Biochemist: The target is a YdhG-like domain-containing protein from Parapedobacter.

Its sequence is: MESAKKTSFNNVDEYLASVADAKQRSILERVRTTIKRTVPDAEETISYQMPAYRYHGILLYFAAWKNHWGLYPASNSIKETFRDELAHYKQTKGAIQFPWDDPFPDALLIKLIKKRVEENRTATQVNGAANFKTKK

The starting minibinder is: SLEEILADYTLLESATNEEEGYTRYIYRKDEPDGPYYLLVIEYDGKYYLLPSGPDDEKIPFMADEIASDVVNSQ

Here is the predicted structure of the unmutated complex.
Amino acid sequence: MESAKKTSFNNVDEYLASVADAKQRSILERVRTTIKRTVPDAEETISYQMPAYRYHGILLYFAAWKNHWGLYPASNSIKETFRDELAHYKQTKGAIQFPWDDPFPDALLIKLIKKRVEENRTATQVNGAANFKTKK
Amino acid sequence: SLEEILADYTLLESATNEEEGYTRYIYRKDEPDGPYYLLVIEYDGKYYLLPSGPDDEKIPFMADEIASDVVNSQ
Repeated sequence: MESAKKTSFNNVDEYLASVADAKQRSILERVRTTIKRTVPDAEETISYQMPAYRYHGILLYFAAWKNHWGLYPASNSIKETFRDELAHYKQTKGAIQFPWDDPFPDALLIKLIKKRVEENRTATQVNGAANFKTKK
Repeated sequence: SLEEILADYTLLESATNEEEGYTRYIYRKDEPDGPYYLLVIEYDGKYYLLPSGPDDEKIPFMADEIASDVVNSQ
């Protein structure tokens, strides 16, 4: 079996520094800034080798790919709520793909982040109660 | 080696995407601070290892999307 290499970034600064294309890096910095301004209390980290944010659980991830940057996760609720706004983007089971050459989706991104915050707060209330009570 | 890395993990599931030519595996390791997941993507004779942080429950929802993006970025 061919040897596997674990690639790890210690933080989002390291991840962004690894993005060679200056335009792509600038776009991702804008994604990062938008998340931090919308959810100042979110914890910024790396998970699955991608920038990740925690706020009452996993909030979202983003990453650079060859032809787009990706935003994860995209729940069925998000896809239904923002169906018209997302119609122009490729949507998969768990992701939204934003082409590098498209205009930056400022307003839509903020709405998506806020929807994820709502989903996490609702889920954390249920899951947190369950986790808190499982020991007893 | 991959075998050594996987020694503490339990395979939860795998799936093959014949159109894109990859097989992806989801592994789990239990630690005192919670479960950790490892997404392994086998493509073109290579393995790509994507470890999670602790208690990251989103991997089953996203594994194929991440794998597809990894493969199409090659």

Structural biologist: Every structure and binding outcome we discuss is a computational prediction, not a measurement.

Biochemist: The first round is D56A. In a binder loop, D56 hydrogen-bonds to target S47, Y48 and Y61 and lies against target I58. Does alanine improve binding?

Structural biologist: No, predicted binding stays about the same, so we keep the starting design. Alanine only grazes target S47, but binder E57 gains a backbone hydrogen bond with target Y48 and a salt bridge with target R54, which may compensate.

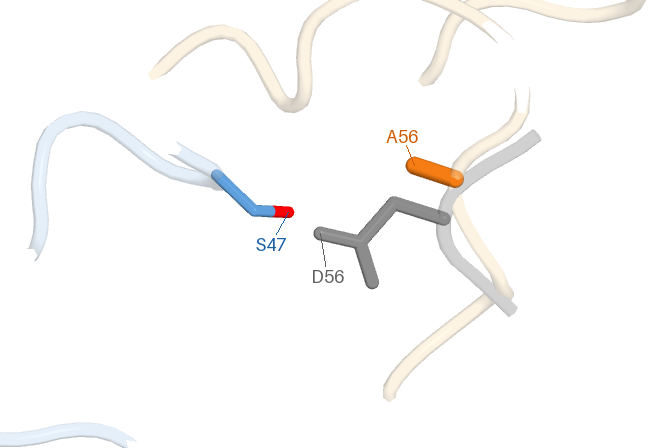
D56A near target S47, with the old binder overlaid on the new pose, the old side chain gray, the new one orange and the target blue. Throughout, dashed lines are the polar contacts of just the one model drawn; the text follows the consensus of the predictions, so the two can differ.

Biochemist: Binder L49, on strand 4, brushes target A4 and Q49. Binder E65, on helix 2, hydrogen-bonds to target T92 and lies along the T92–A95 loop. Would L49K/E65Y bind less well?

Structural biologist: Yes, it is predicted to, and we drop it. No reliable pose emerges. Tyrosine may be too bulky for that loop, but either edit could be responsible.

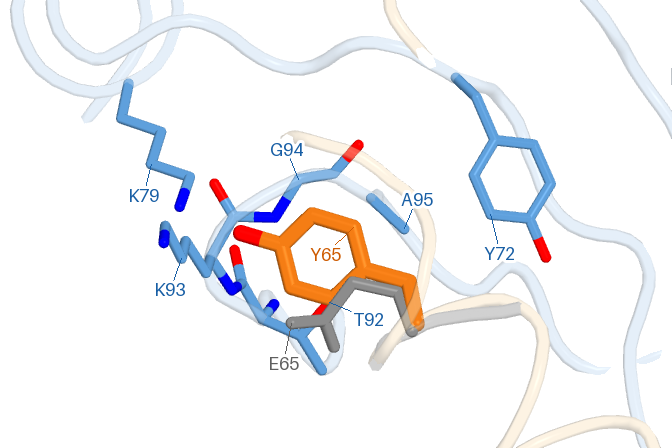
E65Y overlaid on the earlier pose, near target Y72 and T92–A95.

Biochemist: L49F/S73H changes the same leucine and binder S73, a helix 2 residue that hydrogen-bonds to the backbone of target K66. Would this variant be preferred?

Structural biologist: No, the starting design is predicted to bind far better. The variant's placement is uncertain. Histidine might not fit where a small hydroxyl reaches the backbone, though the phenylalanine could also matter.

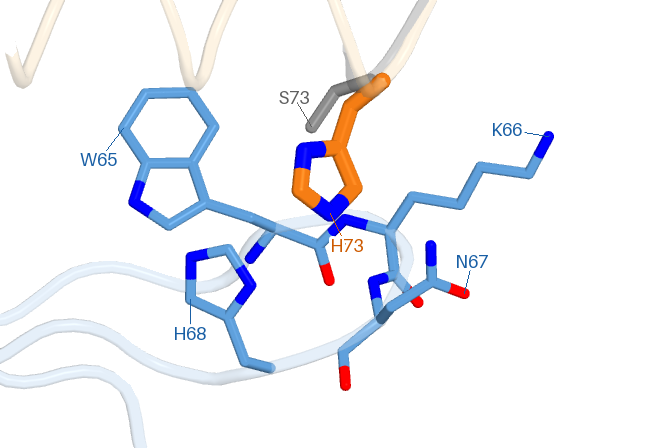
S73H overlaid on the earlier pose, near target W65–H68.

Biochemist: Binder Y47, on strand 4, has no consistent target contact. What is your verdict on Y47R?

Structural biologist: Unfavourable; predicted binding falls sharply, with no dependable pose, so tyrosine stays. The contacts don't explain this, but the ring may support the binder's own fold.

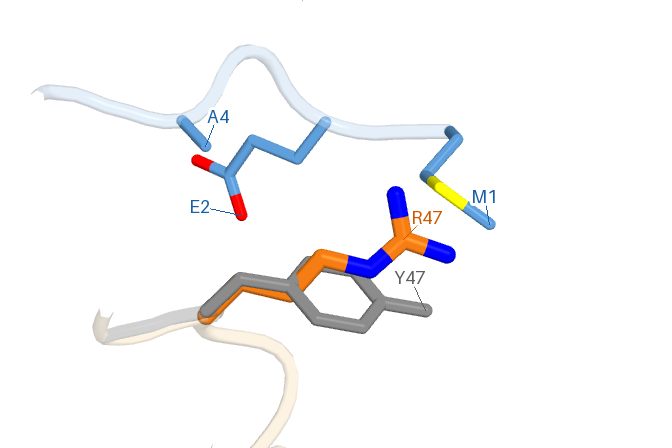
Y47R overlaid on the earlier pose, near target M1, E2 and A4.

Biochemist: Back to binder L49 and its light touch on target A4 and Q49. Does L49Y reduce binding?

Structural biologist: No, predicted binding holds, though we don't adopt the edit. Tyrosine finds no steady partner, and some packing is lost elsewhere. This position probably contributes little to the interface.

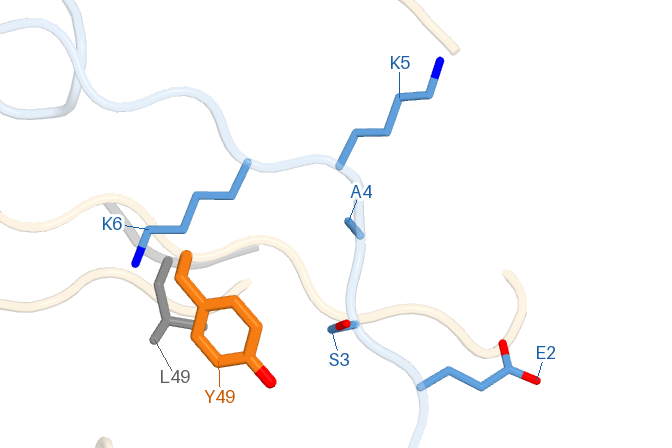
L49Y beside target E2–K6.

Biochemist: E65D shortens the binder glutamate that lies along target T92–A95. Explain what that does to binding.

Structural biologist: It greatly enhances predicted binding, giving the best design so far. Aspartate keeps the hydrogen bond to target T92 and adds others to the backbone of target K93 and G94. The charge is unchanged, so the shorter side chain probably seats the carboxylate better against the loop, with less flexibility to lose.

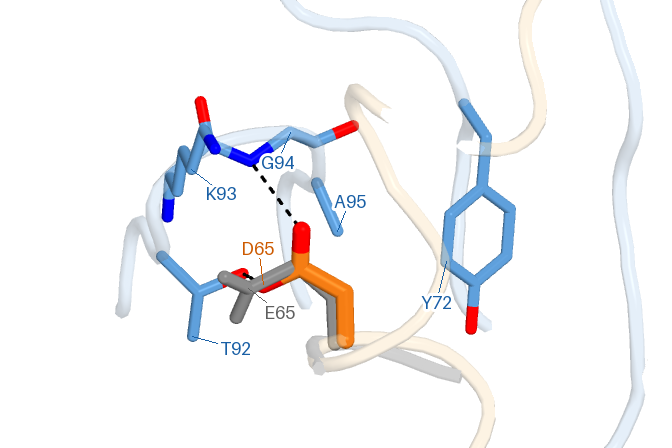
E65D with target Y72 and T92–A95.

Biochemist: On binder helix 2, F61 rests against target P73, A74, K93 and G94, while binder D69 hydrogen-bonds to target W65, H68 and Y72. Does F61N/D69N improve binding?

Structural biologist: Yes, predicted binding goes up, and both edits carry forward. Binder N61 touches target K93, and binder N69 keeps the packing against target W65 and the bond to H68. Target Y72 now hydrogen-bonds to binder D65. Removing a nearby negative charge may help that aspartate settle, but neither edit can be credited alone.

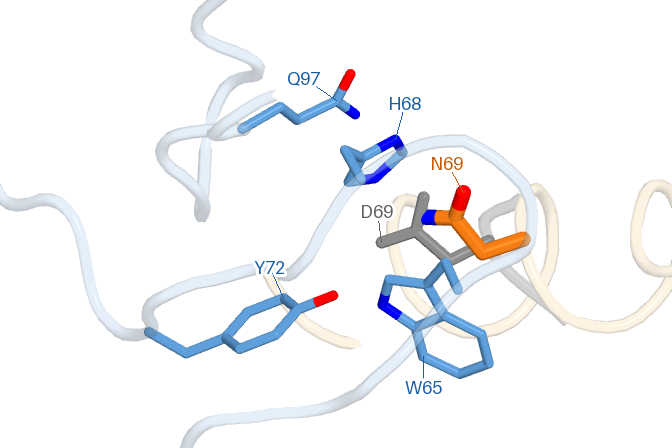
D69N with target W65, H68, Y72 and Q97.

Biochemist: Binder D56 now hydrogen-bonds to target S47 and Y61, and binder D65 to target Y72, T92 and Q97. Would D56I/D65L bind less well than the best design so far?

Structural biologist: Yes, far less well in the prediction, so both aspartates stay. There is no trustworthy pose to inspect. Neither hydrocarbon side chain can hydrogen-bond, so the likely cost is stripping two polar patches at once.

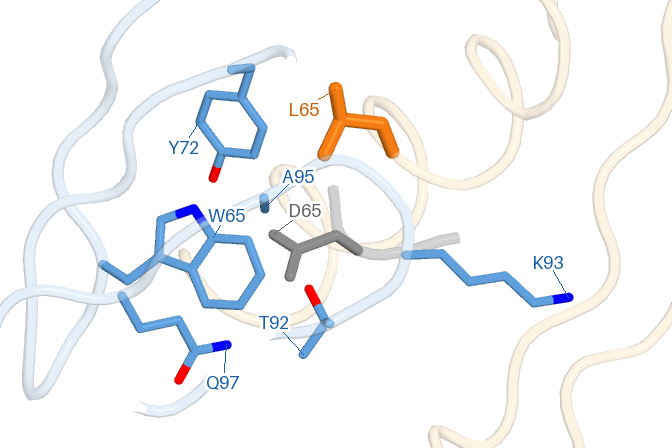
D65L with target Y72, T92 and Q97.

Biochemist: In the best design so far, binder L49 just grazes target Q49. Would L49Y be preferred in this setting?

Structural biologist: No; neither is predicted to bind better, and leucine stays. Tyrosine now lies against target A4 and K6, but touching this loop near the target's N-terminus apparently adds little.

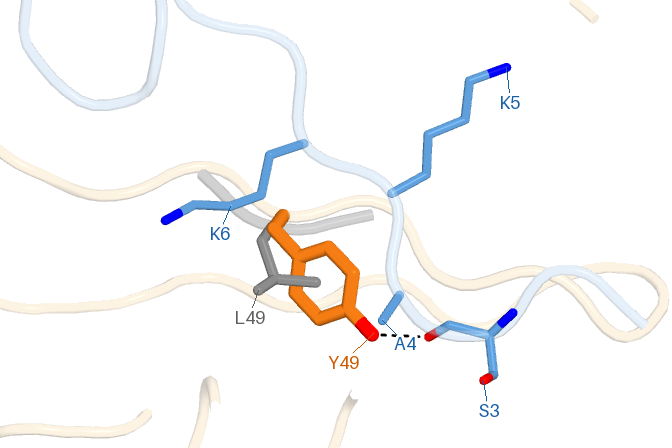
L49Y beside target S3–K6.

Biochemist: Binder loop residue E57 makes a backbone hydrogen bond with target Y48 and touches target I58. Your verdict on E57Q?

Structural biologist: Neutral; predicted binding is flat, and we keep glutamate. Glutamine makes the same contacts, which suggests they don't need the charge.

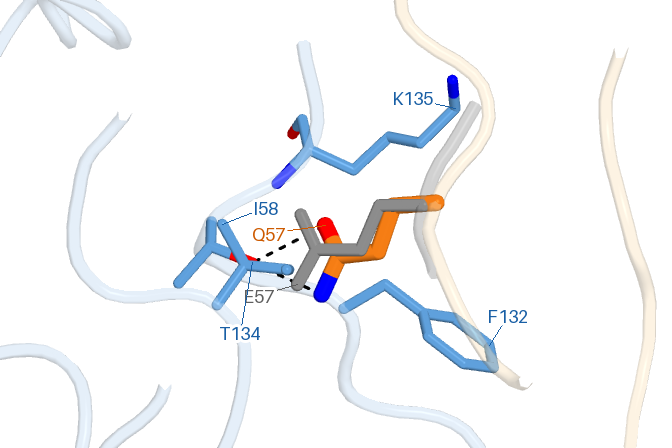
E57Q with target I58, F132, T134 and K135.

Biochemist: Binder L39, on strand 3, contacts target Y48. Binder I66, on helix 2, sits among target M50, W65 and Y72. Does L39P/I66K reduce binding?

Structural biologist: Yes, it greatly reduces predicted binding, and we discard it. The pose is unresolved, but both edits are plausible culprits: proline removes a backbone hydrogen-bond donor from a strand, and lysine brings charge to a hydrophobic patch.

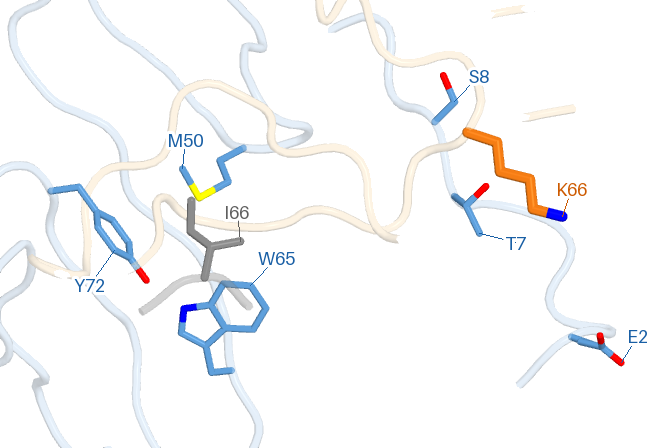
I66K overlaid on the earlier pose, near target M50, W65 and Y72.

Biochemist: Binder P60, in helix 2, makes no steady contact with the target. Explain what P60F does.

Structural biologist: It enhances predicted binding and becomes the best design so far. Phenylalanine has no steady target contact either, but the pose shifts. Binder D56 regains its backbone hydrogen bond with target Y48 and its packing against target Y48 and Y61, while binder L39, D55 and E57 lose contacts. The benefit looks indirect, perhaps because replacing proline lets the helix and preceding loop adjust.

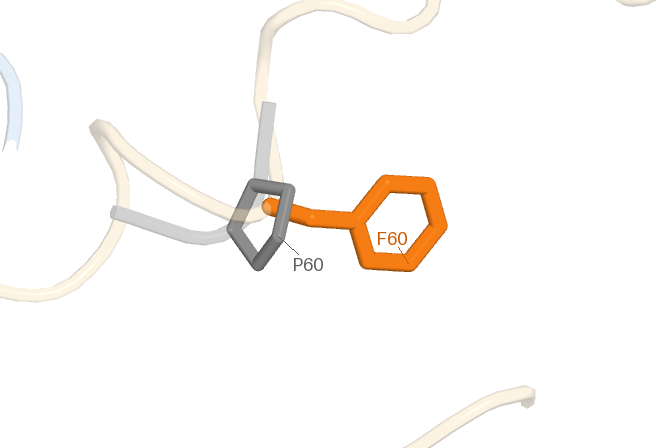
P60F, with no target residue close enough to be drawn.

Biochemist: Binder K46, on strand 4, scarcely reaches target S3. Does K46L make binding better?

Structural biologist: No, predicted binding is about the same, so lysine remains. Leucine makes fuller contact with target S3, but again the N-terminal loop seems to offer little.

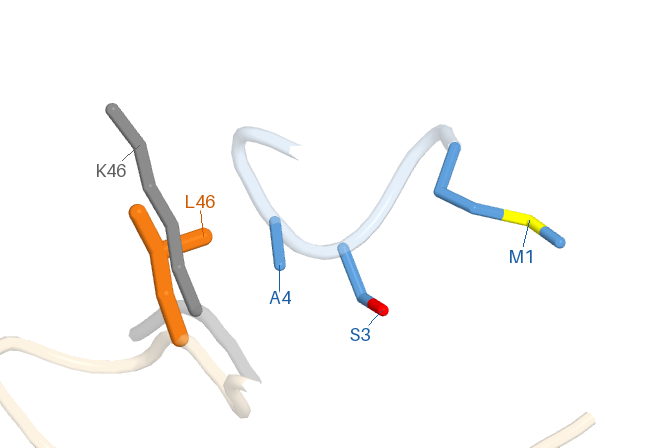
K46L with target M1, S3 and A4.

Biochemist: Along that strand, binder L50 rests against target Y48 and Q49. Would L50Y bind less well?

Structural biologist: No, it is expected to bind about as well, and we keep leucine. Tyrosine touches the same residues, so the site appears to accept a ring without rewarding it.

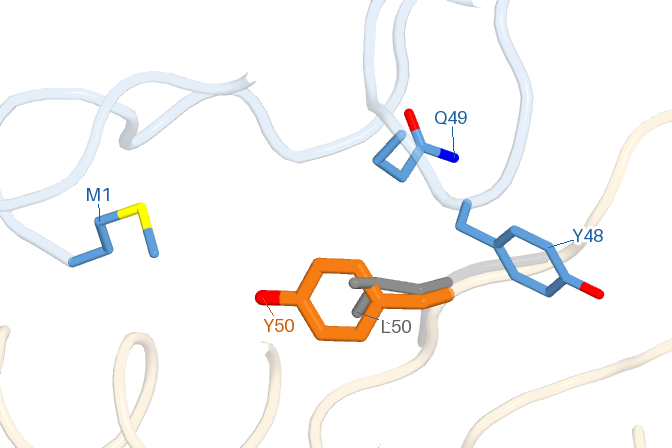
L50Y with target M1, Y48 and Q49.

Biochemist: D65A removes the binder carboxylate that hydrogen-bonds to target Y72, T92 and Q97. Would it be preferred?

Structural biologist: No, the best design so far is predicted to bind better and stays. Alanine only skims the site, and binder I66 loses contact with target W65. Binder N69 picks up a bond to target Y72, apparently too little to replace the aspartate's network.

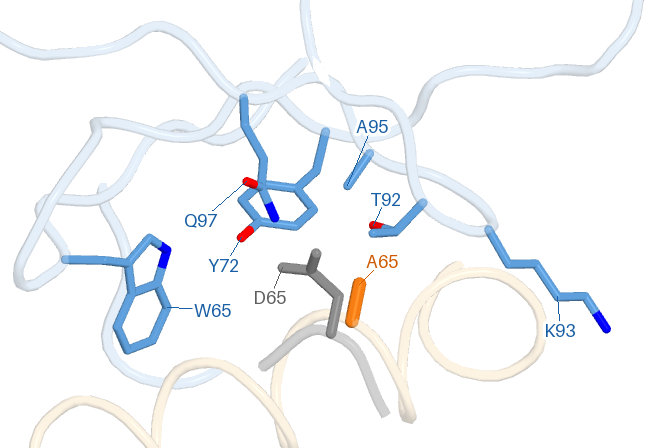
D65A with target W65, Y72, T92 and Q97.

Biochemist: N61D/D65V replaces that same aspartate along with binder N61, which now hydrogen-bonds to target K93 and, backbone to backbone, target G94. What is the verdict?

Structural biologist: Unfavourable; predicted binding drops steeply, and neither edit is kept. Binder D61 has no steady contact, and binder V65 merely leans on target Y72. Packing by binder M62 and I66 changes too. Losing hydrogen bonds at both edited positions probably loosens the helix, though I can't divide the blame.

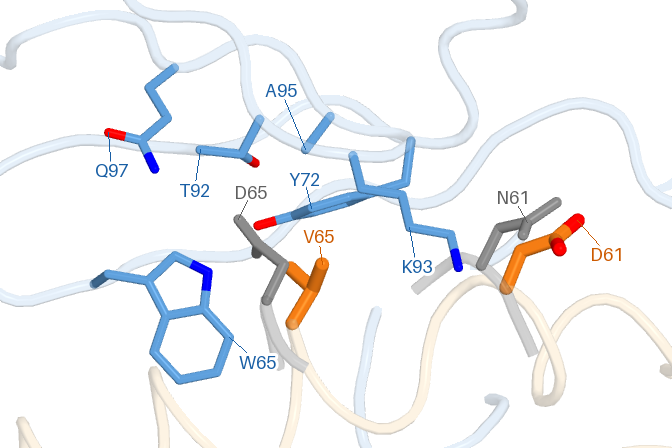
N61D/D65V with target Y72, T92, K93 and Q97.

Biochemist: Binder N69 lies against target W65 and hydrogen-bonds to target H68. Does N69S reduce binding?

Structural biologist: Yes, it reduces predicted binding, so asparagine stays. Serine still touches target W65 but loses the bond to H68, probably because it is too short. The bonds from binder D65 to target Y72 and binder N61 to target G94 also go, as that aspartate engages G94 instead.

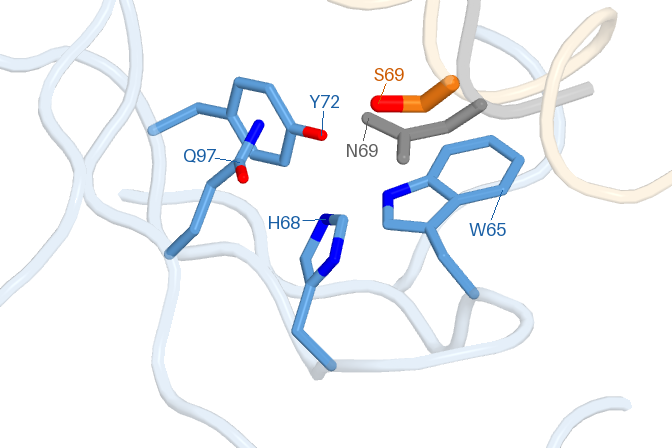
N69S with target W65, H68, Y72 and Q97.

Biochemist: In the binder loop, P54 has a backbone hydrogen bond with target R54, and binder D56 engages target S47, Y48, I58 and Y61. Explain what P54E/D56M does.

Structural biologist: It severely impairs predicted binding and is dropped. Binder E54 forms a salt bridge with target R54, but the methionine finds no steady contact. Binder K58 also leaves target Y61, and binder M62 leaves target Y48. Since D56A is tolerated in the starting design, losing aspartate may not be the whole story; extra bulk or the loss of proline could distort the loop.

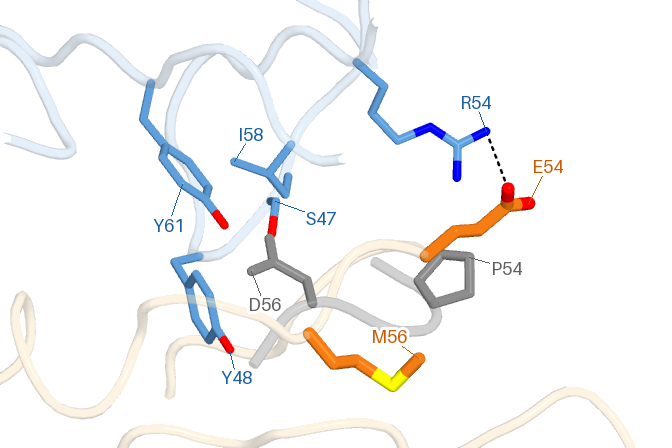
P54E/D56M with target S47, Y48, R54, I58 and Y61.

Biochemist: Binder K46 grazes target S3. Binder K58, in the loop, lies against target I58 and Y61, close to the like charge of target R116. Does K46E/K58I improve binding?

Structural biologist: No, it is predicted to bind worse, so both lysines stay. The glutamate has no steady contact, and the new isoleucine touches target Y61 and P73 but not target I58. Any relief of charge repulsion seems outweighed, though this round doesn't show which edit is costly.

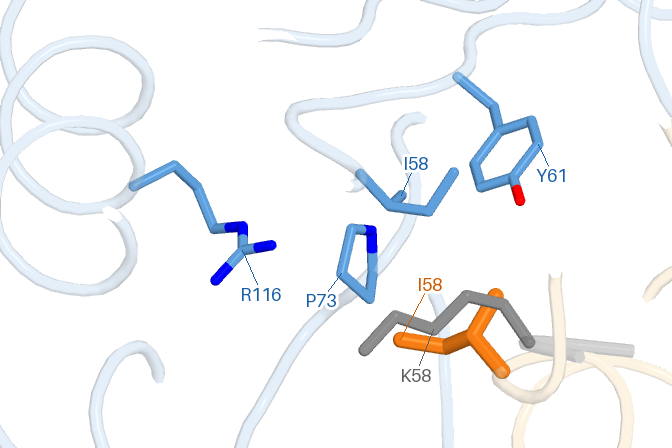
Binder edit K58I with target I58, Y61, P73 and R116.

Biochemist: Which design is best overall?

Structural biologist: The one carrying P60F/F61N/E65D/D69N. It is predicted to bind far better than the start, with a confidently modelled interface.

Its sequence is: SLEEILADYTLLESATNEEEGYTRYIYRKDEPDGPYYLLVIEYDGKYYLLPSGPDDEKIFNMADDIASNVVNSQ

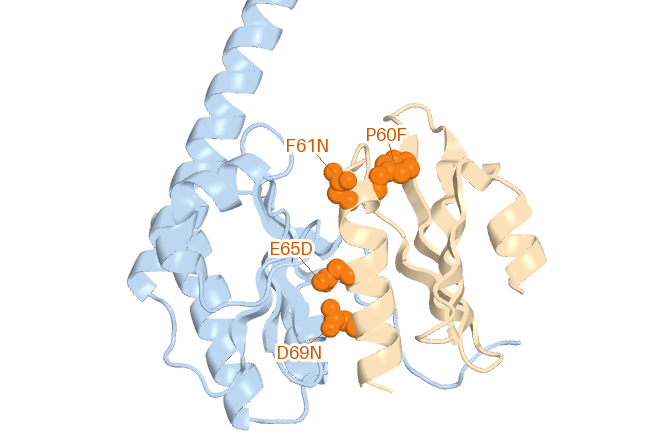
The whole final complex, with the target pale blue, the binder pale orange and side chains that differ from the start as orange spheres.

Biochemist: What does this target want from a binder?

Structural biologist: The predictions favor a helix with well-placed polar groups. The clearest case is aspartate at binder position 65, bonding to target Y72, T92 and Q97; both glutamate and alanine do worse. At binder 69, asparagine reaches target H68 and beats serine. Binder N61 engages target K93 and G94, although its benefit is seen only together with D69N. Phenylalanine is favored over proline at binder 60, apparently indirectly.

Hydrophobic packing accompanies those bonds: binder I59, M62, I66 and V70 cover target Y48, M50, Y61, W65 and Y72. Alongside, binder P51 pairs with the backbone of target Y48, binder 50 accepts leucine or tyrosine, and binder D56 bonds to target S47 and Y61.

The predictions give no reward for extra contact with the target's N-terminal loop, and they disfavor arginine at binder 47, even though the tyrosine there has no steady target contact. On the weaker evidence of paired edits, they also argue against bulky hydrophobic residues at binder 56 or 65, lysine at 66, histidine at 73 and proline in strand 3.